Designing a nanobody against a NifU C-terminal domain protein

The nanobody covers a largely helical surface, part hydrophobic and part polar, on the NIF system FeS cluster assembly NifU C-terminal domain-containing protein from Phycisphaerae. All structures and outcomes here are computed, and none has been measured.

Target sequence: MSKKQVESILEELRPAIQADGGDVHLVDITTDGVVQVRFEGECLRCPSRDMTLRSGIETTLRNRLQSITGVEEVNN

Starting nanobody: QVQLQESGGGLVQAGGSLRLSCAASAALSSIYFVGWYRQAPGKERAAAAAANKHGNIVAADSVKGRFTISRDNAKNTVYLQMNSLKPEDTAVYYCAATLSMANMLLYWGQGTQVTVSS

Backbone model:
Amino acid sequence: MSKKQVESILEELRPAIQADGGDVHLVDITTDGVVQVRFEGECLRCPSRDMTLRSGIETTLRNRLQSITGVEEVNN
Amino acid sequence: QVQLQESGGGLVQAGGSLRLSCAASAALSSIYFVGWYRQAPGKERAAAAAANKHGNIVAADSVKGRFTISRDNAKNTVYLQMNSLKPEDTAVYYCAATLSMANMLLYWGQGTQVTVSS
Repeated sequence: MSKKQVESILEELRPAIQADGGDVHLVDITTDGVVQVRFEGECLRCPSRDMTLRSGIETTLRNRLQSITGVEEVNN
Repeated sequence: QVQLQESGGGLVQAGGSLRLSCAASAALSSIYFVGWYRQAPGKERAAAAAANKHGNIVAADSVKGRFTISRDNAKNTVYLQMNSLKPEDTAVYYCAATLSMANMLLYWGQGTQVTVSS
């Protein structure tokens, strides 16, 4: 249930991220409430963008969903 | 905080056109991203067309070539020009904005109904 809610919120945010040349996909949610995401887009030489996106997504998810404790980027 | 007010919805026949307006309470230069989202009956709200302050545009495949987003900085207003309307475009249309990439909280308007009859 919380995974579907997180996916819905991420879908609302994707257009803003895509307009900036990137994208985001949900990978999983930990039992502790950490949302694991994967970022896309050509910003391999500007890691601060992904850290900014992670922070902006985390702020939004925690505002909308009490069970969310954080967001982290993962590699599969 | 930013307040958004949509207008311009209504009833139109298929093949027709409408222009939606989204008036913002803050200068458009201080708004990073503005998007038009729509929710059709029985469906989830989804992005239709959107732009950031740098002029980059995103549009759903279903509306590409038919919907055009533009802005009037003097009026702090973003427009959605909808052409060649189809019955499947029937939905409540919402304007939404984010102020920065570091704070991606979306501020939503109240919505405006667009109904396209065959």

Numbering is sequential along each chain, with no antibody scheme, and residues are the binder's unless assigned to the target. Initially, CDR1, CDR2 and the framework cover the target from Glu12 to Asp20, while CDR3 bridges that stretch and target Thr52 to Asn63. Each round alters the best design so far, called the template.

Round 1. F33L/N56I comes out far behind in the prediction. In the template, Phe33 of CDR1 lies over target Pro15, Ala16 and Ala19, and Asn56 of CDR2 hydrogen-bonds to the backbone of target Ala19. The variant cannot be placed reliably. Leucine offers less surface and isoleucine's side chain cannot hydrogen-bond, so either could be responsible.

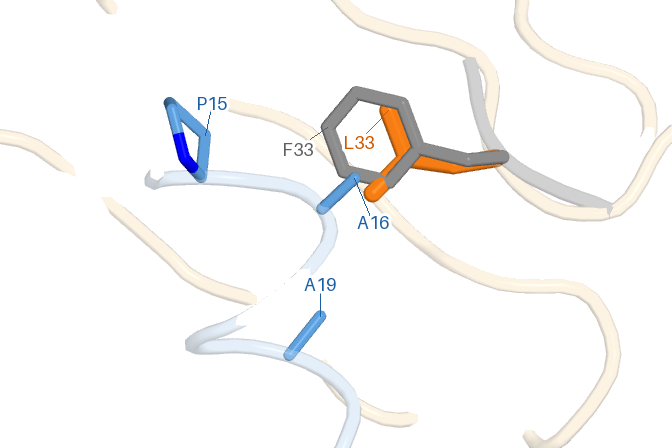
F33L overlaid on the template's pose, with the old side chain gray, the new one orange, and target Pro15, Ala16 and Ala19 blue. Throughout, dashed lines are the polar contacts of just the one model drawn; the description keeps to bonds found in a majority of the models.

Round 2. Y32D/L105F leaves predicted binding about the same, and the template stays. CDR1 loses the hydrogen bond from Tyr32 to target Asp20, and Phe105 in CDR3 only grazes target Thr60 and Asn63, which leucine engaged. New contacts from Met101 to target Ala16 and Ile17 may compensate.

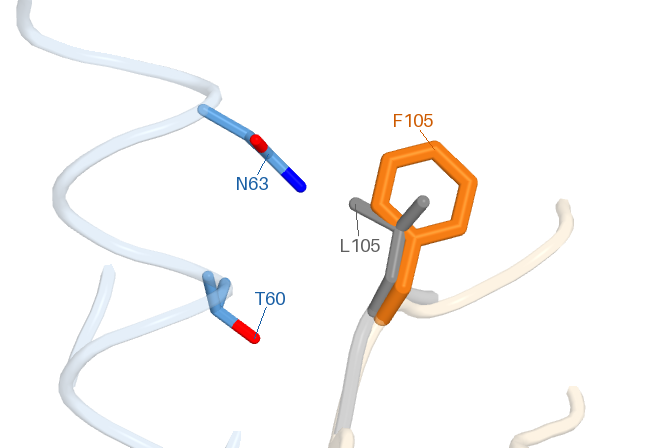
L105F beside target Thr60 and Asn63.

Round 3. L99P/N103V, both in CDR3, is predicted to improve binding and becomes the template. Asn103 only brushed the target, whereas Val103 hydrogen-bonds through its backbone to target Thr60. Position 99 makes no lasting contact before or after. Proline and valine both restrict the backbone, so the gain may come from loop shape.

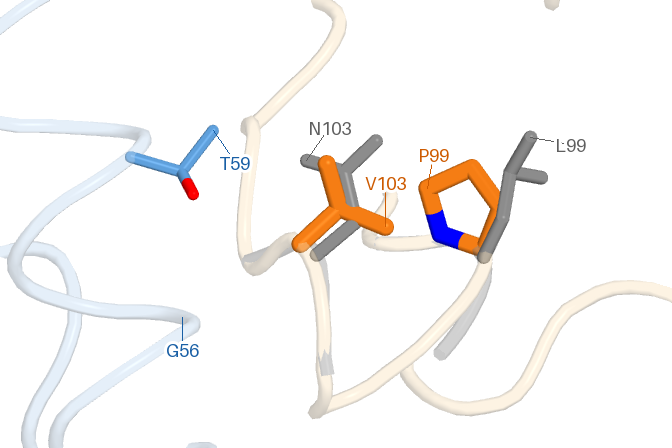
N103V and L99P with target Gly56 and Thr59.

Round 4. With F33Y/L105F, predicted affinity is lower. Tyr33 keeps the contacts with target Pro15 and Ala16, but Phe105 sits more loosely than leucine against target Thr60 and Asn63. Backbone hydrogen bonds from Ala102 and Val103 to target Gly56 and Thr60 disappear, suggesting a less well seated CDR3.

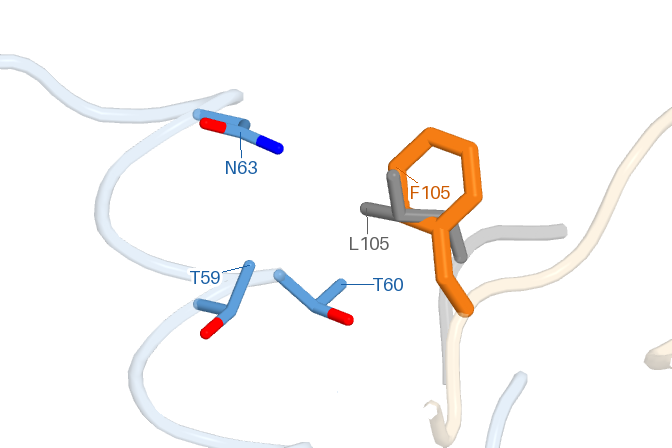
L105F near target Thr59, Thr60 and Asn63.

Round 5. N52I/M104I makes predicted binding much weaker. Ile52 in CDR2 still touches target Ala19 but lacks the amide that bonded to its backbone. In CDR3, Ile104 retains target Leu13 and Ile17 but loses target Gly56 and the backbone bond to target Thr60. A branched side chain may fit here less well than flexible methionine.

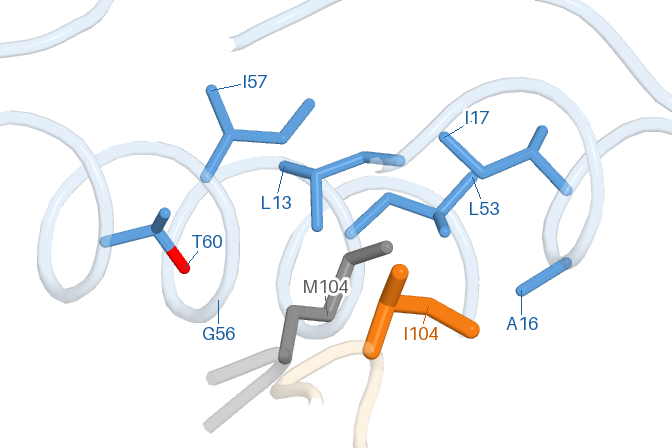
M104I among target Leu13, Ile17, Leu53, Gly56 and Thr60.

Round 6. F33Q/L106F is predicted to impair binding severely. Phe33 covered target Pro15 and Ala16, and Leu106 of CDR3 rested against target Glu12 and Leu13. No dependable pose emerges, so a polar amide over a nonpolar patch and crowding at 106 are only possible explanations.

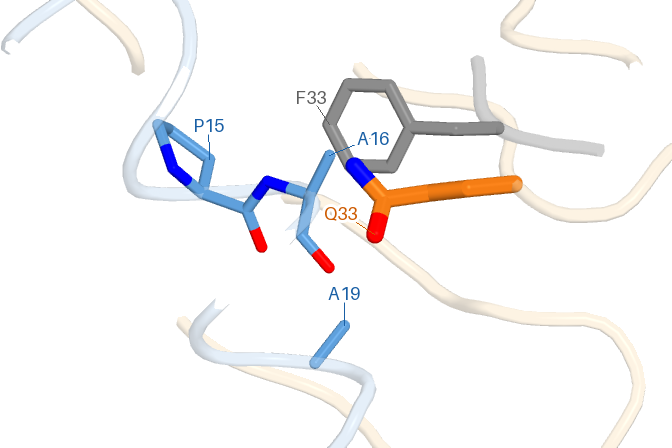
F33Q with target Pro15, Ala16 and Ala19.

Round 7. Y32N/F33A falls far behind in the prediction. Both CDR1 rings are removed, one from target Asp20 and the other from target Pro15 and Ala16, and the binder's placement becomes uncertain. Since round 2 tolerated losing Tyr32, the loss of Phe33 is the likelier cause.

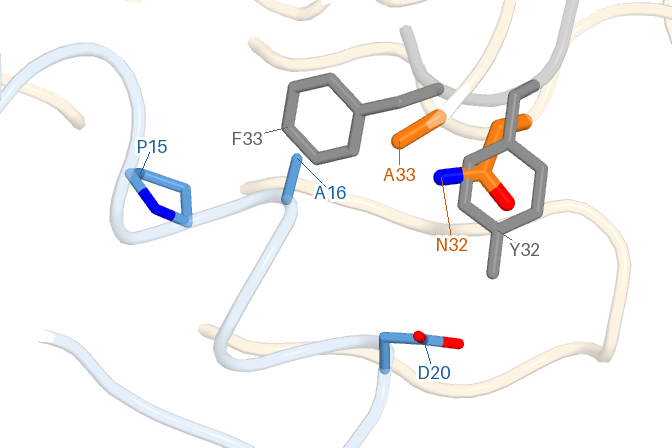
F33A and Y32N with target Pro15, Ala16 and Asp20.

Round 8. T98I/V103T gives much higher predicted affinity, and both CDR3 changes are carried forward. Ile98 lightly touches target Leu13 and Ala16, where threonine had no lasting contact, and Thr103 rests against target Thr59. Met101 shifts from target Ala16 and Ile17 to target Arg49 and Thr52, while Phe33 regains target Ala19. The direct contacts are modest, so the pair may work by repositioning the loop.

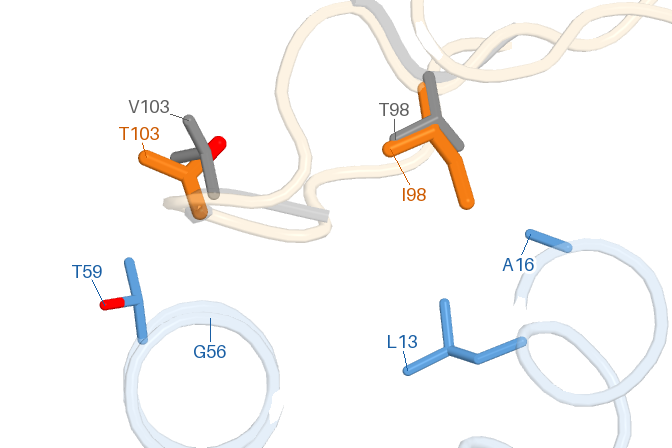
V103T and T98I with target Leu13, Ala16, Gly56 and Thr59.

Round 9. For F33Y/L106R, predicted binding is much weaker. The template has Phe33 on target Pro15, Ala16 and Ala19 and Leu106 against target Glu12; the variant has no reliable pose. Tyr33 kept its contacts in round 4, which casts suspicion on arginine, despite the nearby negative charge.

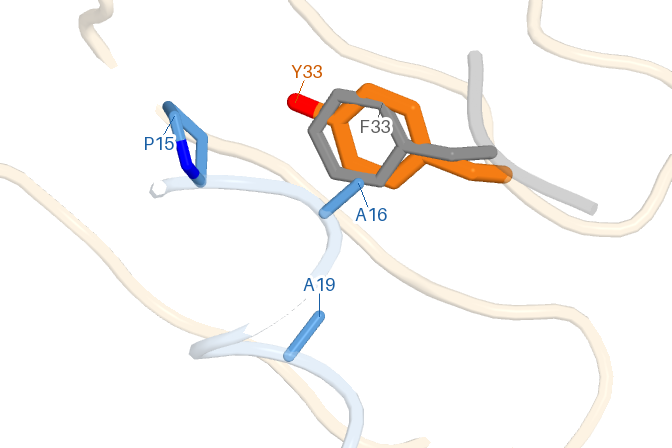
F33Y beside target Pro15, Ala16 and Ala19.

Round 10. F33W/A102S sharply lowers predicted affinity. The complex is too uncertain for new contacts to be read. Tryptophan may be too large for the patch Phe33 covers, or serine may disturb CDR3 where Ala102 skims target Thr52, Ser55, Gly56 and Thr59.

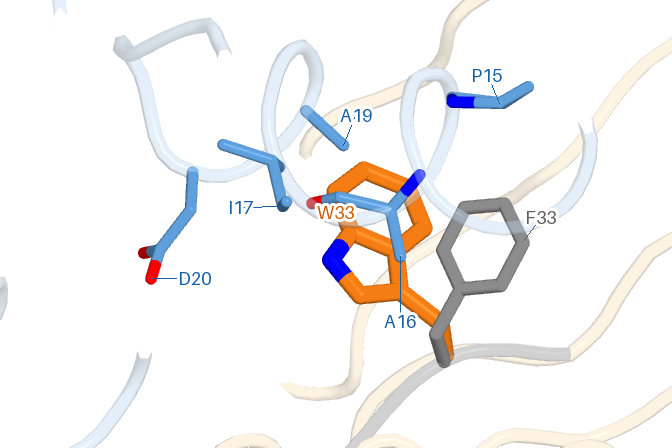
F33W overlaid on the template's pose, near target Pro15, Ala16, Ala19 and Asp20.

Round 11. Y32G/I98F comes out behind in the prediction. Glycine gives up the hydrogen bond and packing with target Asp20. Phe98 meets target Ala16 more fully than isoleucine did, but Met101 leaves target Arg49 and Thr52, so closer contact at one point may cost the loop its fit elsewhere.

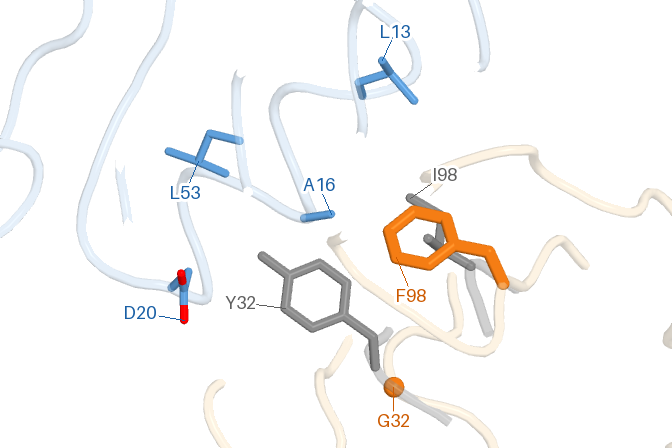
Y32G and I98F with target Leu13, Ala16, Asp20 and Leu53.

Round 12. F33W/M101F is predicted to weaken binding greatly. Met101 lay along target Arg49, Thr52 and Leu53, where a rigid ring may fit poorly, but there is no trustworthy pose to check. Trp33 also featured in round 10 and could explain the loss alone.

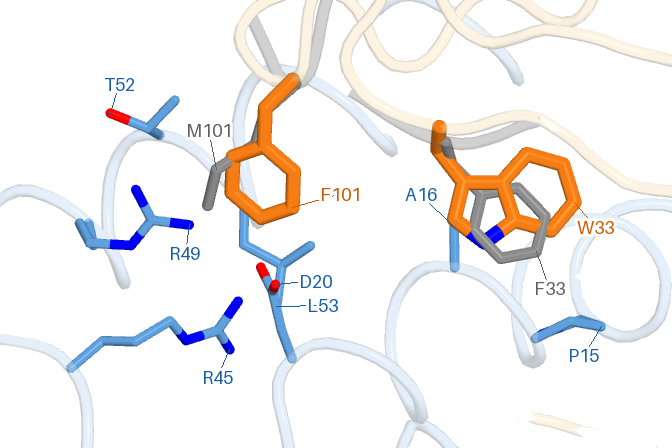
M101F and F33W with target Pro15, Ala16, Arg49, Thr52 and Leu53.

Round 13. Predicted affinity is lower with F33I/V58M. Of the patch Phe33 covered, isoleucine reaches only target Ala16. Met58 in CDR2 keeps valine's contacts with target Pro15, Gln18 and Ala19, so the missing ring seems the more probable cause.

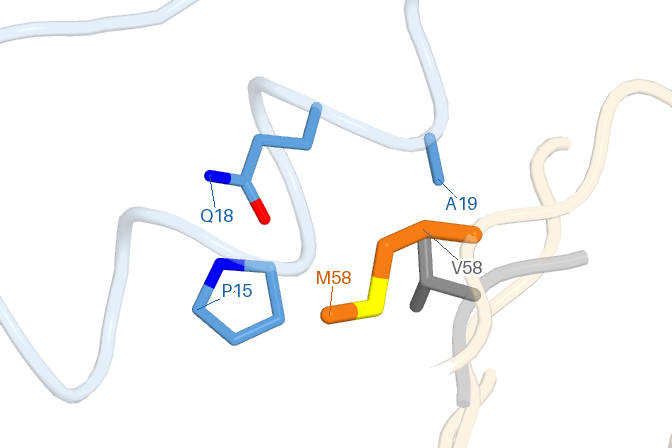
V58M beside target Pro15, Gln18 and Ala19.

Round 14. I98N/T103V ends far behind in the prediction. Polar Asn98 loses the light contact with nonpolar target Leu13 and Ala16, Val103 lets go of target Thr59, and Met101 again leaves target Arg49 and Thr52. This appears to undo the arrangement reached in round 8.

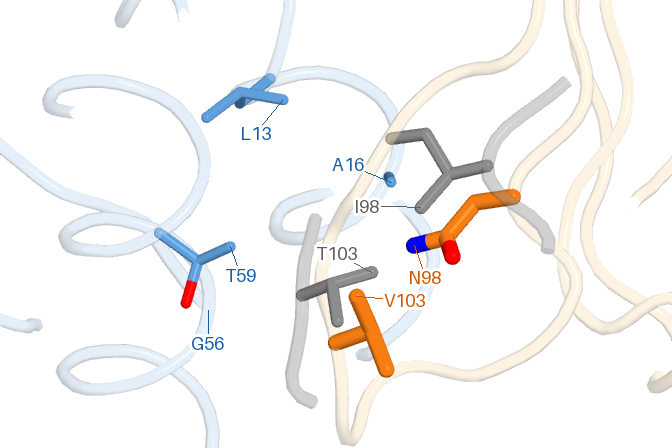
T103V and I98N with target Leu13, Ala16, Gly56 and Thr59.

Round 15. Y32K/T103N is predicted to impair binding. Lys32 forms no lasting salt bridge with target Asp20 to replace tyrosine's contacts. Asn103 still meets target Thr59, but Phe33 loses target Ala19 and Met101 loses target Arg49 and Thr52, so part of the cost may be indirect.

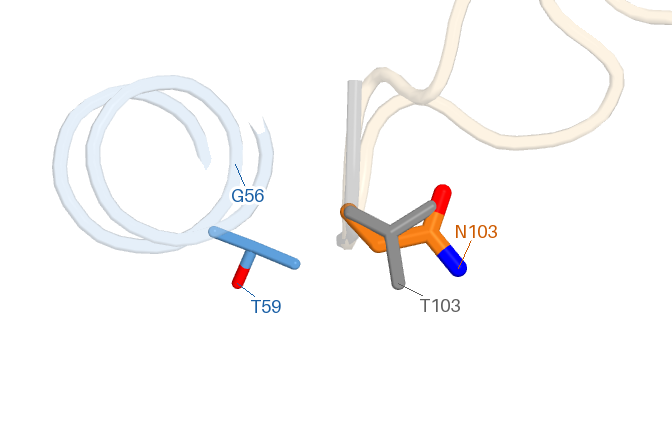
T103N beside target Gly56 and Thr59.

Round 16. With I98V/T103Y, predicted binding is far weaker. The shorter valine no longer reaches target Leu13, and bulky Tyr103 only skims target Gly56 and Thr59. Met101 gives up target Arg49, Thr52 and Leu53, suggesting that the loop is sensitive to side-chain size at one or both positions.

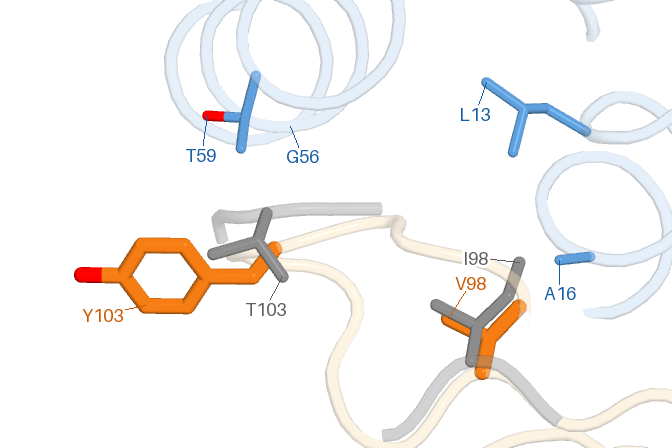
T103Y and I98V with target Leu13, Ala16, Gly56 and Thr59.

Round 17. I98L/L105F lowers predicted affinity. Local contacts do not explain this: Leu98 still brushes target Leu13 and Ala16, and Phe105 retains target Thr60 and Asn63. Further along, however, Met101 trades target Arg49, Thr52 and Leu53 for target Ala16 and Ile17.

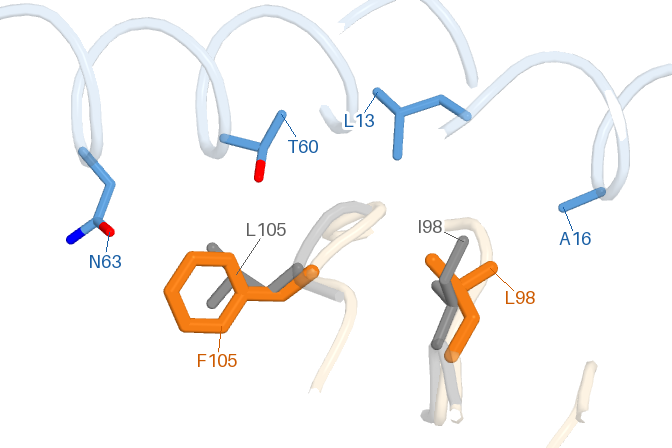
L105F and I98L with target Leu13, Ala16, Thr60 and Asn63.

Round 18. I98D/L105F comes out far behind in the prediction. Asp98 makes no lasting contact, and Phe105 only grazes target Thr60 and Asn63. Round 17 shared L105F, so the larger loss points to aspartate, probably because a charge is poorly accommodated near target Leu13 and Ala16.

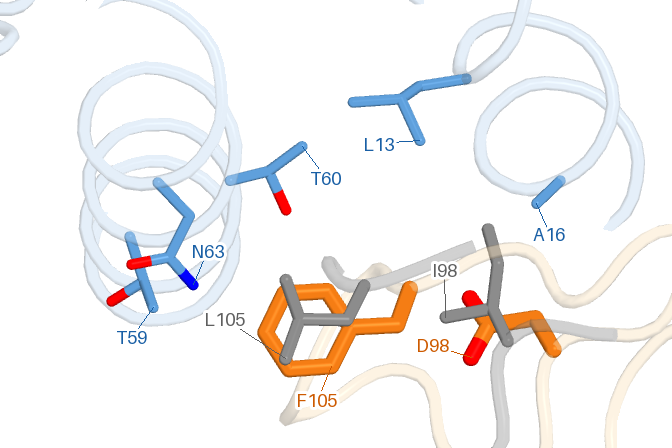
L105F and I98D with target Leu13, Ala16, Thr60 and Asn63.

The best design is that of round 8, which carries T98I/L99P/N103T and has much stronger predicted binding than the start, with a confidently modelled interface.

Final sequence: QVQLQESGGGLVQAGGSLRLSCAASAALSSIYFVGWYRQAPGKERAAAAAANKHGNIVAADSVKGRFTISRDNAKNTVYLQMNSLKPEDTAVYYCAAIPSMATMLLYWGQGTQVTVSS

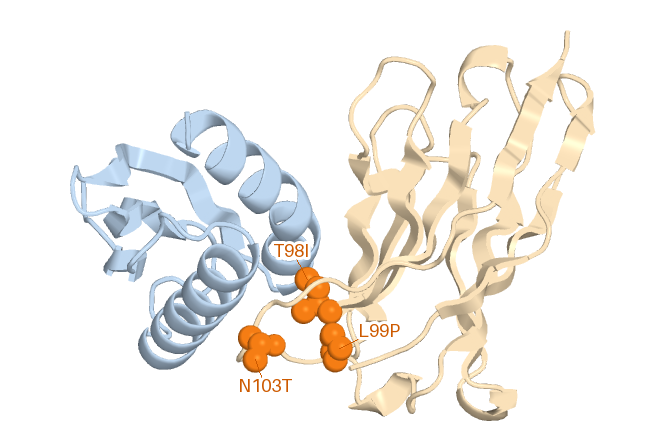
The final complex, with the target pale blue, the binder pale orange and the side chains changed from the start as orange spheres.

Against this target, the predictions favor phenylalanine at 33 over target Pro15, Ala16 and Ala19. Every variant replacing it fell behind, though always alongside a second change. Around it, the favored design has Val58 for packing and side chains that can hydrogen-bond: Asn52 and Asn56 to the backbone of target Ala19, framework Tyr37 to that of target Glu12, and Tyr32, seemingly less essential, to target Asp20.

In CDR3, the predictions favor isoleucine at 98, proline at 99 and a compact threonine at 103, with leucines retained at 105 and 106. Flexible, nonpolar Met104 fits among target Leu13, Ile17, Leu53 and Ile57, and its backbone bonds to target Thr60. Met101 reaches target Arg49 and Thr52, contacts lost in every later variant that could be placed. The predictions argue against polar or charged residues at 98 and, less conclusively, against removing the CDR2 amides or adding bulky rings to CDR3.